# Reshaping a minibinder against RsfS

We began with a helical minibinder of 68 residues, its first and third helices lying against the ribosomal silencing factor RsfS from Aquificota. All structures and binding effects here were computed and would need experimental confirmation.

Target: MATIEKLKTALQAASDKKAEEPVILDLRKLSALADFFLIISSSSDIHGRTIADEITKRLKEKGTIPLSVEGYDLGNWILIDYGDIIIHIFRPETRELYGLENLWIDAPRIEPVELLK

Starting binder: MKKKFDKDPFGYFLKRILARIKELRRAGKDTEEAEELAREAEEEIENEDADAESAFQAILKLLAFLAR

Structure prediction before any mutation:
């Protein structure tokens, strides 16, 4: 499955489950771990698990399973690694504290609405 | 219930970073500073007094270095 199609599928799944404040970091030019990070917020631990379940369900329906899912049980930071994309589902206070997306505030970002067109 | 420090996402994320450093080394890149930052991150995660913010900041420093 192409990287952009995985990203679209994950973003659509998250959006349909009311994920908040999506940010997509384009890391392809930075020699980083992955091509993209998808960073989203959940309103509760249960909501975060619901988002993760929908993402993994839809990608599995398209023949793609994650390399790993970490932090699912506690739900304050759920990491889903598909290799070329890494998805981060944070509670808002954890997202603010860690500031992962602010590390590259000047880096290229893909607007979620542009991807879902 | 007390706030719980979940080391699982930290440990996994660091493992991915270590694999990337190994790839860069095999490709002939100078990885000496990245390897030192990785040792620092490992120590922060394994520390009995570790807190989530310190562990995550060590990982962020390493990610910033690798992104250059």
């Amino acid at each position: 499955m192409a990287t952009i199609e995985k990203l679209k599928t994950a973003l659509q799944a998250a959006s349909d489950k009311k994920a908040e404040e999506p940010v997509i970091l384009d890391l392809r030019k930075l020699s980083a771990l992955a091509d993209f990070f998808l960073i989203i917020s959940s309103s509760s631990d249960i909501h975060g698990r619901t988002i993760a379940d929908e993402i993994t369900k839809r990608l599995k329906e398209k023949g793609t399973i994650p390399l790993s899912v970490e932090g699912y049980d506690l739900g304050n930071w759920i990491l889903i690694d598909y290799g070329d994309i890494i998805i981060h589902i944070f509670r808002p206070e954890t997202r603010e504290l860690y500031g992962l997306e602010n590390l590259w505030i000047d880096a290229p970002r893909i607007e979620p609405v542009e991807l879902l067109k | 219930m007390k706030k719980k420090f979940d080391k699982d996402p930290f440990g996994y994320f660091l493992k991915r970073i270590l694999a990337r450093i190994k790839e860069l080394r095999r490709a002939g890149k100078d990885t000496e500073e990245a390897e030192e930052l990785a040792r620092e991150a490992e120590e922060e995660i394994e520390n009995e007094d570790a807190d989530a913010e310190s562990a995550f900041q060590a990982i962020l420093k390493l990610l910033a270095f690798l992104a250059r």

In the binder's first helix, P9, F10 and F13 gathered around target W77, while Y12 and R16 made polar bonds to target D81. In the third, F56, L60 and L63 covered a hydrophobic stretch including target Y98, L100, L103 and W104. Throughout, residues belong to the binder unless marked as the target's.

## E23K/A67M

On this target, E23K/A67M was predicted to be a wash. Methionine at 67 reached target L30 and W104, which alanine had only grazed, while position 23 stayed out of contact. The added packing brought no net benefit, so the starting design remained the current lead.

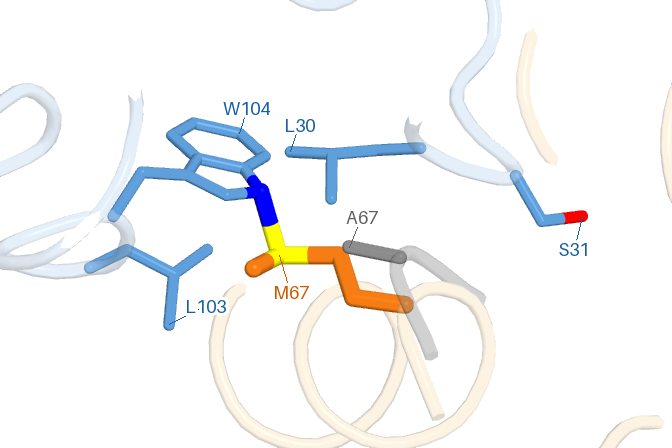
A67M beside target L30, S31, L103 and W104, with the old side chain gray, the new one orange and target residues blue. Each close-up shows one of several predicted models, with close polar atoms joined by dashes; some don't hold up in repeat predictions, and the text doesn't count them.

## D8G/A52G/F56M

For D8G/A52G/F56M, the computed verdict was stabilizing for binding. Removing D8 may have relieved repulsion from target E70. Flexible M56 kept target W77 and Y98 but let go of target L100. G52 drew back from target Y98, whereas neighboring D51 gained a backbone hydrogen bond to it and met target L97. No substitution could be credited alone, and all three entered the current lead.

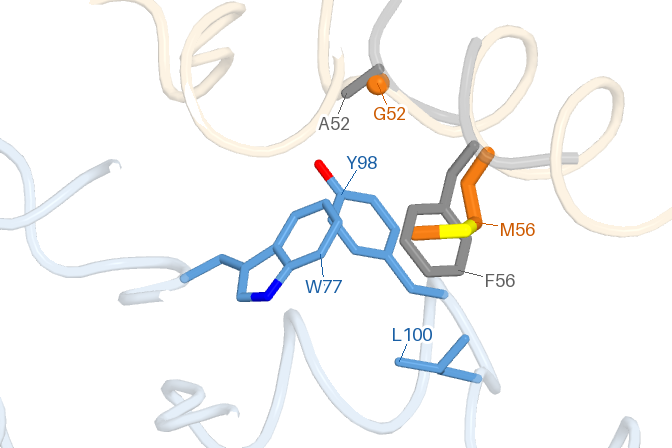
F56M and A52G with target W77, Y98 and L100.

## G8E/M56F

Introducing G8E/M56F lowered predicted affinity. E8 hydrogen-bonded to the backbone of target G71 but put negative charge back beside target E70. F56 regained target L100, while the backbone bonds from K4 to target N76 and from D51 to target Y98 disappeared. Charge, bulk or both may have been responsible.

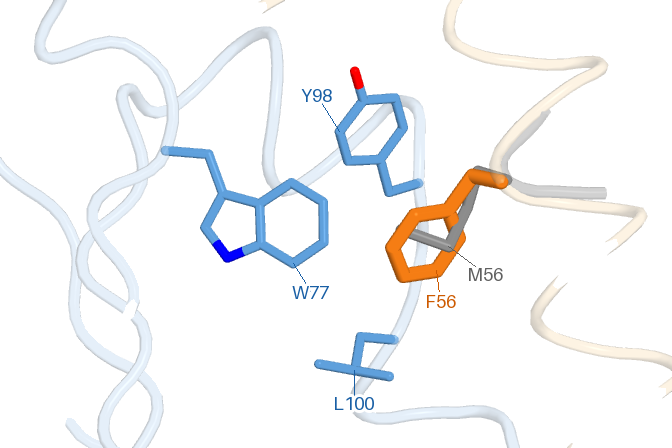
M56F with target W77, Y98 and L100.

## F5S/D6S/R20P

The F5S/D6S/R20P mutant was modelled on a par with the current lead, which stayed in place. The opening loop lost its contact with target L74, and position 20 its light touch on target S31, A32 and L33. These contacts apparently mattered little, and even a proline within the helix was tolerated.

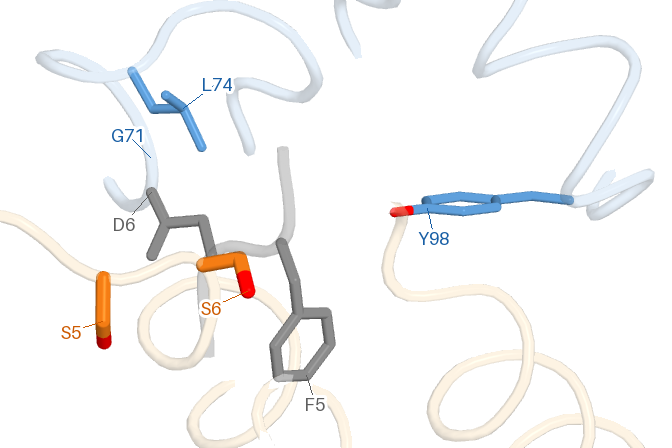
D6S and F5S with target G71, L74 and Y98.

## L60Y/L63Y

Predicted affinity after L60Y/L63Y turned out lower. Y60 kept target L103 but lost target L100, Y63 traded target L103 for target A32, and the D51 contacts vanished. Tyrosines may have been too bulky or polar for the surface these third-helix leucines covered.

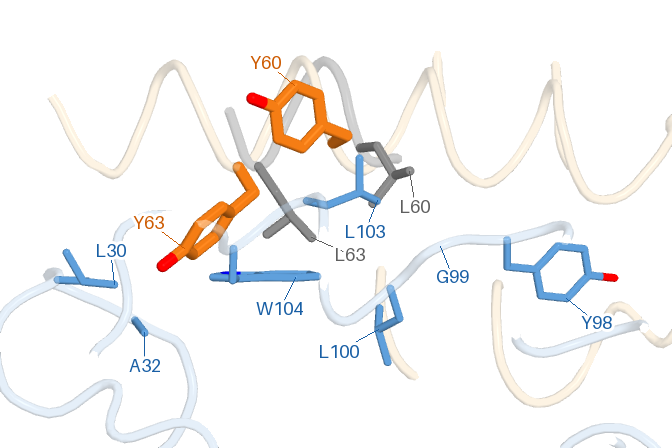
L63Y and L60Y with target L30, A32, Y98, G99, L100, L103 and W104.

## K4Q/F10S

When binding was computed for K4Q/F10S, the result was a loss. F10 had rested against target W77 and Y98, whereas little serine only brushed the tryptophan. The backbone bonds from positions 4 and 51 also went. Uncovering the aromatic patch was a plausible cost.

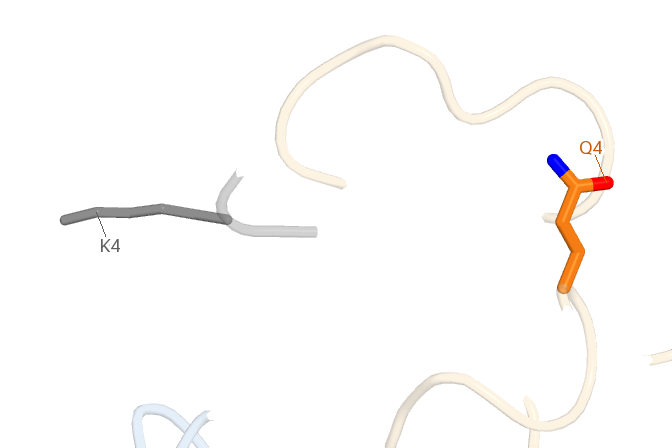
K4Q, with the old binder laid onto the new pose and no target residue near enough to draw.

## I17R/D51P

I17R/D51P brought a large predicted impairment. I17 had contacted target L33, a poor partner for a charged side chain, and proline at 51 removed the backbone NH in a loop bonded to target Y98. Either could have hurt, but the mutant could not be placed reliably, leaving its contacts unknown.

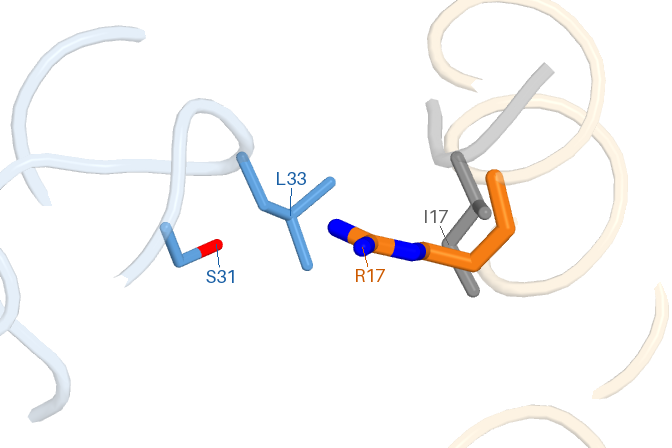
I17R with target S31 and L33.

## F13L/R20A

The prediction for F13L/R20A came back as stabilizing. F13 had reached target L33, F37, W77, L79 and L100, and leucine retained only the tryptophan. However, A20 settled against target A32 and L33, which arginine had merely skimmed, and P9 reached target L79. Smaller side chains perhaps seated the first helix better, despite the loss of the D51 contacts. This mutant became the current lead.

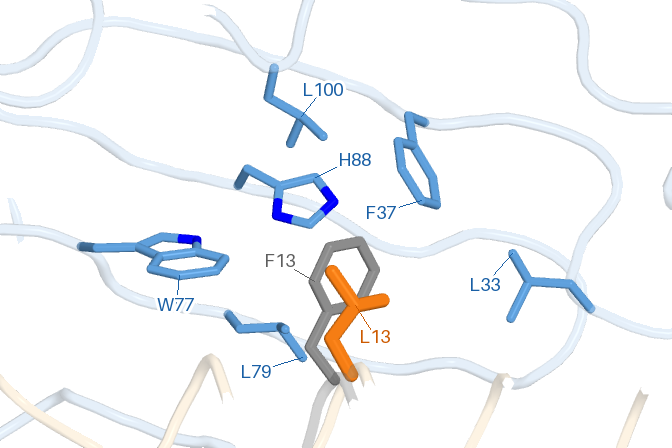
F13L with target L33, F37, W77, L79, H88 and L100.

## F5V/K7P/A67Q

Introducing F5V/K7P/A67Q sharply reduced expected affinity. Q67 met target W104 and hydrogen-bonded to the backbone of target L103, but K4 lost its bond to target N76, and A20 left target L33. Neither V5 nor P7 held a contact, so any harm from them was presumably indirect.

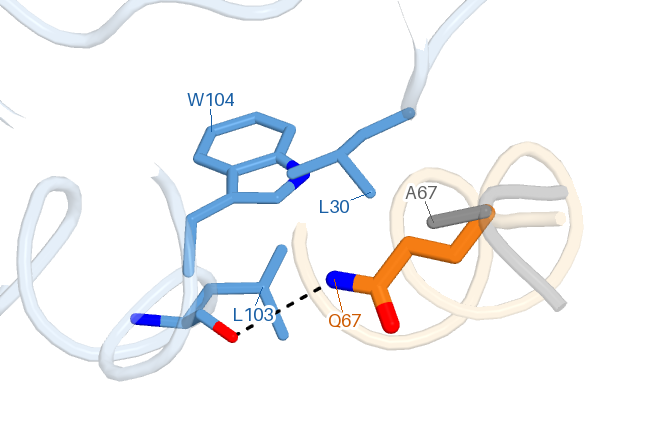
A67Q with target L30, L103 and W104.

## G8K/M56F

The G8K/M56F form was predicted to perform worse than the current lead. K8 only skirted target E70 and G71, forming no salt bridge. F56 again reached target L100, while F10 lost target Y98. With either charge at 8 accompanying a loss, suspicion fell on the shared phenylalanine, although position 8 might also simply prefer glycine.

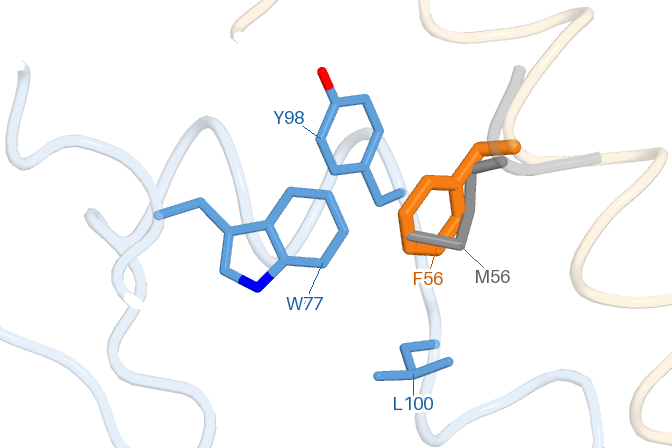
M56F with target W77, Y98 and L100.

## E53V/A67M

Computed affinity following E53V/A67M was higher. Valine offered target L97 a nonpolar neighbor in place of an acid, M67 lay against target L30 and W104, and D51 recovered its backbone bond to target Y98. The earlier neutral result with A67M hinted that valine mattered, but both the partner substitution and the background differed. The pair joined the current lead.

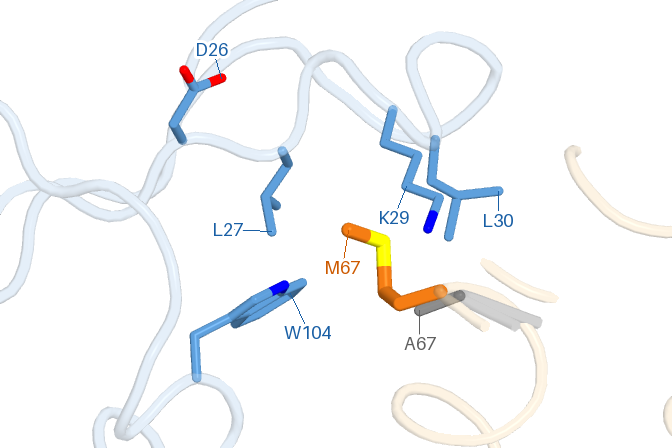
A67M with target D26, L27, K29, L30 and W104.

## E23K/L66E

For E23K/L66E, modelled binding showed a heavy loss. Near the end of the third helix, L66 had covered target L30. Glutamate instead hydrogen-bonded to target S31 and the backbone of target A32. K23 made no lasting contact, and A20 slipped off target L33. The polar bonds apparently could not repay the lost hydrophobic packing.

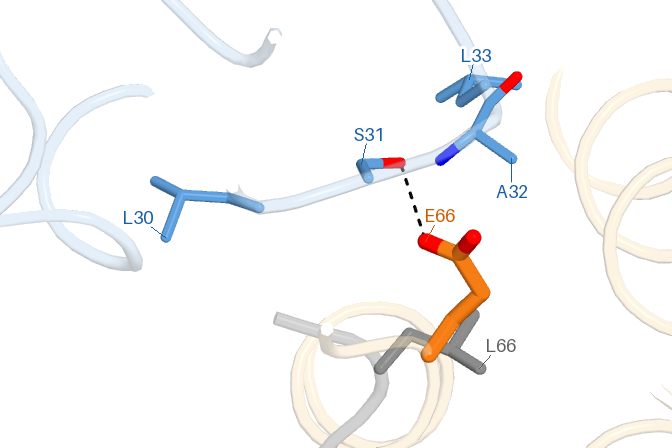
L66E with target L30, S31, A32 and L33.

## F10V/I17F/E23M

On the target, F10V/I17F/E23M meant a severe predicted impairment. V10 held target W77 but fell short of target Y98, and K4 lost its backbone bond. F17 still met target L33, M23 gained target A32, and L13 added target L79 and H88. Those additions may have been outweighed by the missing ring at 10 or by crowding at 17.

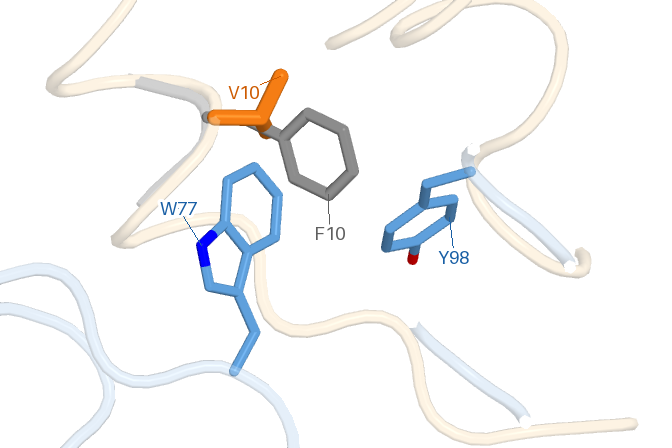
F10V with target W77 and Y98.

## F5I/P9Y/A64I

The computed verdict on F5I/P9Y/A64I was strongly destabilizing. P9 had nestled among target E70, G71, W77 and L79, while F5 and A64 had only grazed the surface. Tyrosine may not have fitted the proline's niche, but no dependable bound arrangement emerged to check that idea.

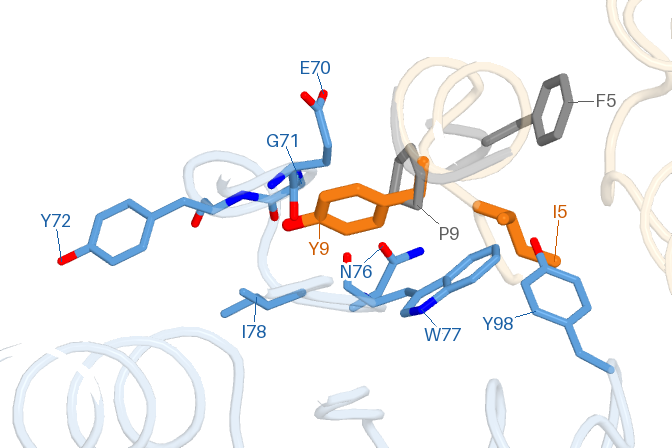
P9Y and F5I, laid onto the earlier design's pose, with target E70, G71, Y72, N76, W77, I78 and Y98.

## K3E/L66E

Putting K3E/L66E into the binder greatly lowered predicted affinity. E3, in the opening loop, scarcely reached target L97. E66 again abandoned target L30 for hydrogen bonds to target S31 and A32, and A20 again lost target L33. The repetition pointed toward position 66.

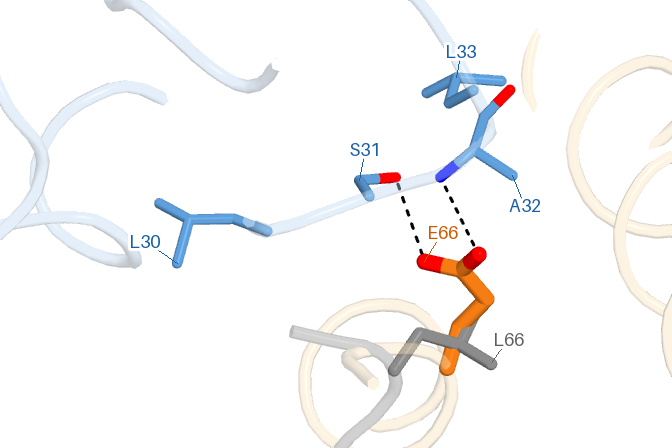
L66E with target L30, S31, A32 and L33.

## E48P/L66E

The E48P/L66E form was expected to bind far worse than the current lead. Loop position 48 had no stable target contact before or after. This time E66 merely brushed target L30, without compensating hydrogen bonds, and A20 lost target A32 and L33. Both helices seemed to have loosened at this edge.

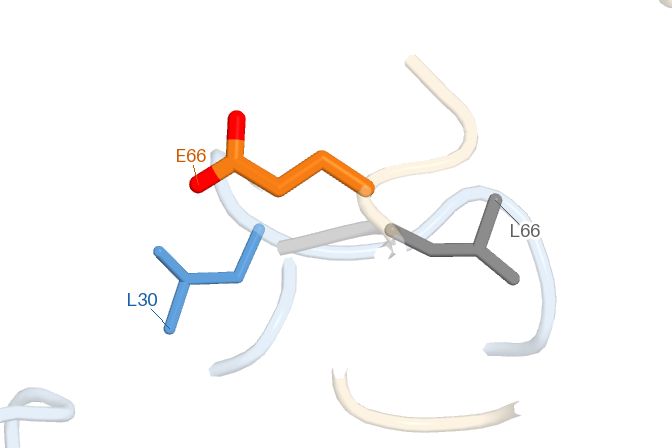
L66E with target L30.

## E36R/L66E

Predicted affinity after E36R/L66E was much lower. Position 36, in the second helix, stayed clear of the target. E66 once more exchanged target L30 for bonds to target S31 and A32, and A20 left target L33. Although never tested alone, L66E was the likeliest common cause of these large losses.

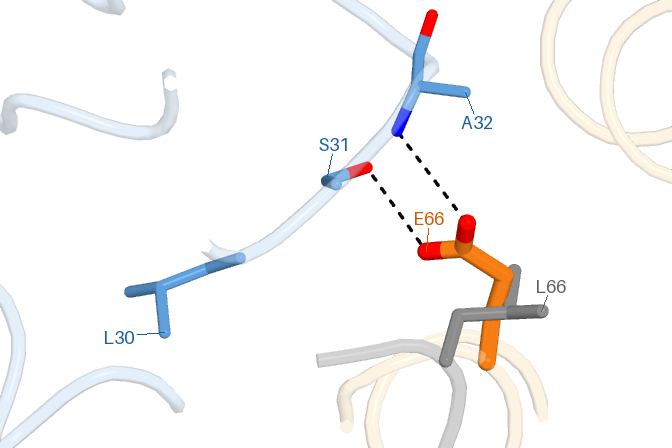
L66E with target L30, S31 and A32.

## F10N/Y12F/L13M

Binding computed for F10N/Y12F/L13M showed a large loss. N10 hydrogen-bonded to target Y98 but gave up target W77, and F12 lacked the hydroxyl that had bonded to target D81. M13 extended to target F37 and L79, yet I17 and A20 left target L33, and D51 lost its backbone bond. Broader packing at 13 apparently could not offset the rest.

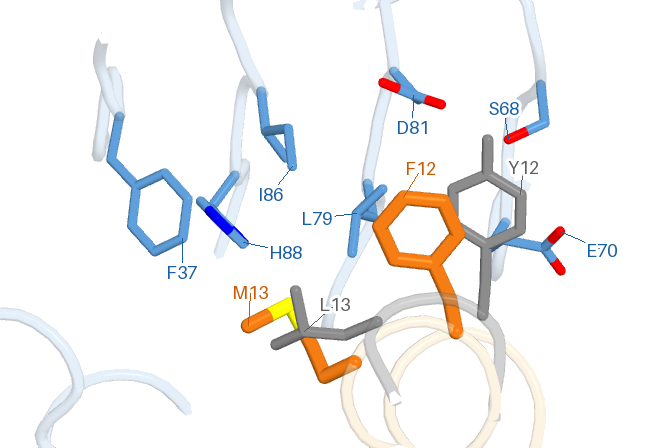
Y12F and L13M with target F37, S68, E70, L79, D81, I86 and H88.

## D51G/L63A

D51G/L63A was a major predicted impairment. G51 preserved the backbone bond to target Y98 but lost target L97. A63 still met target L103 and added target W104, while A20 lost target L33 and L66 lost target L30. Shortening residue 63 may have shifted the helices, though a floppier loop could also have contributed.

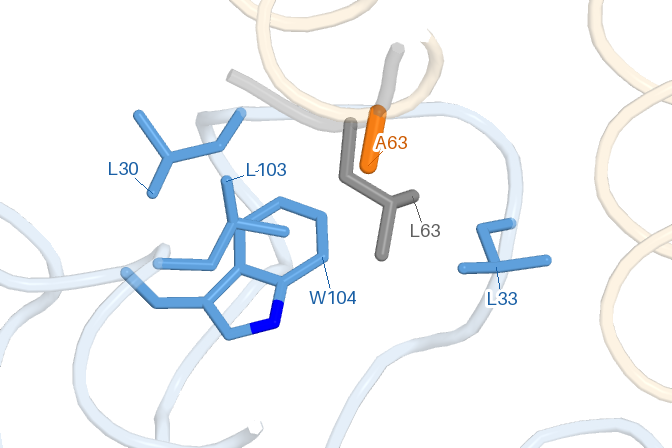
L63A with target L30, L33, L103 and W104.

## D8G/F13L/R20A/A52G/E53V/F56M/A67M

The best design overall was the one reached with E53V/A67M. It carried these seven substitutions and was predicted to bind far better than the start, with a confidently modelled interface.

Final binder: MKKKFDKGPFGYLLKRILAAIKELRRAGKDTEEAEELAREAEEEIENEDADGVSAMQAILKLLAFLMR

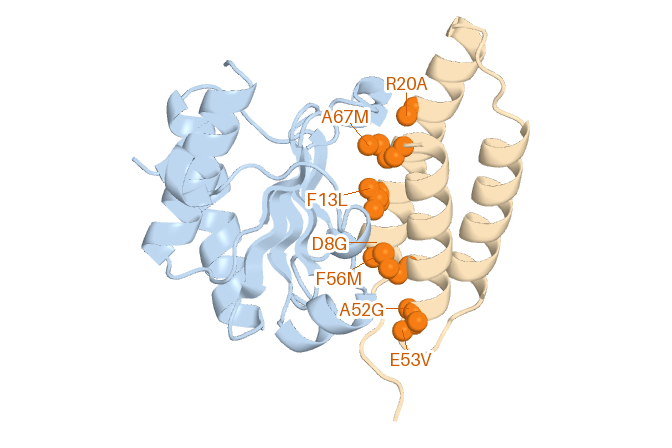
The final complex, with the target pale blue, the binder pale orange and side chains that differ from the start as orange spheres.

So what did RsfS want from a binder? The predictions favored hydrophobic cover around target W77 and Y98, supplied by compact P9, aromatic F10, and the nonaromatic L13 and M56. Beside that patch, the hydroxyl of Y12 and the positive charge of R16 engaged target D81, although R16 was never varied. In the loops, K4 and D51 made backbone bonds to target N76 and Y98, and K4 also formed a salt bridge with target D45.

Around this center, the predictions favored small or medium nonpolar side chains: I17 and A20 at target L33, V53 at target L97, L60 and L63 at target L103, and L66 and M67 at target L30.

Because substitutions always came in groups, the cautions remain inferences. The predictions argued against charge at 8, 17 and especially 66, against large rings at 9, 56, 60 and 63, and against shrinking 10 or 63. On this surface, mutants that traded hydrophobic packing for new hydrogen bonds were repeatedly predicted to bind worse.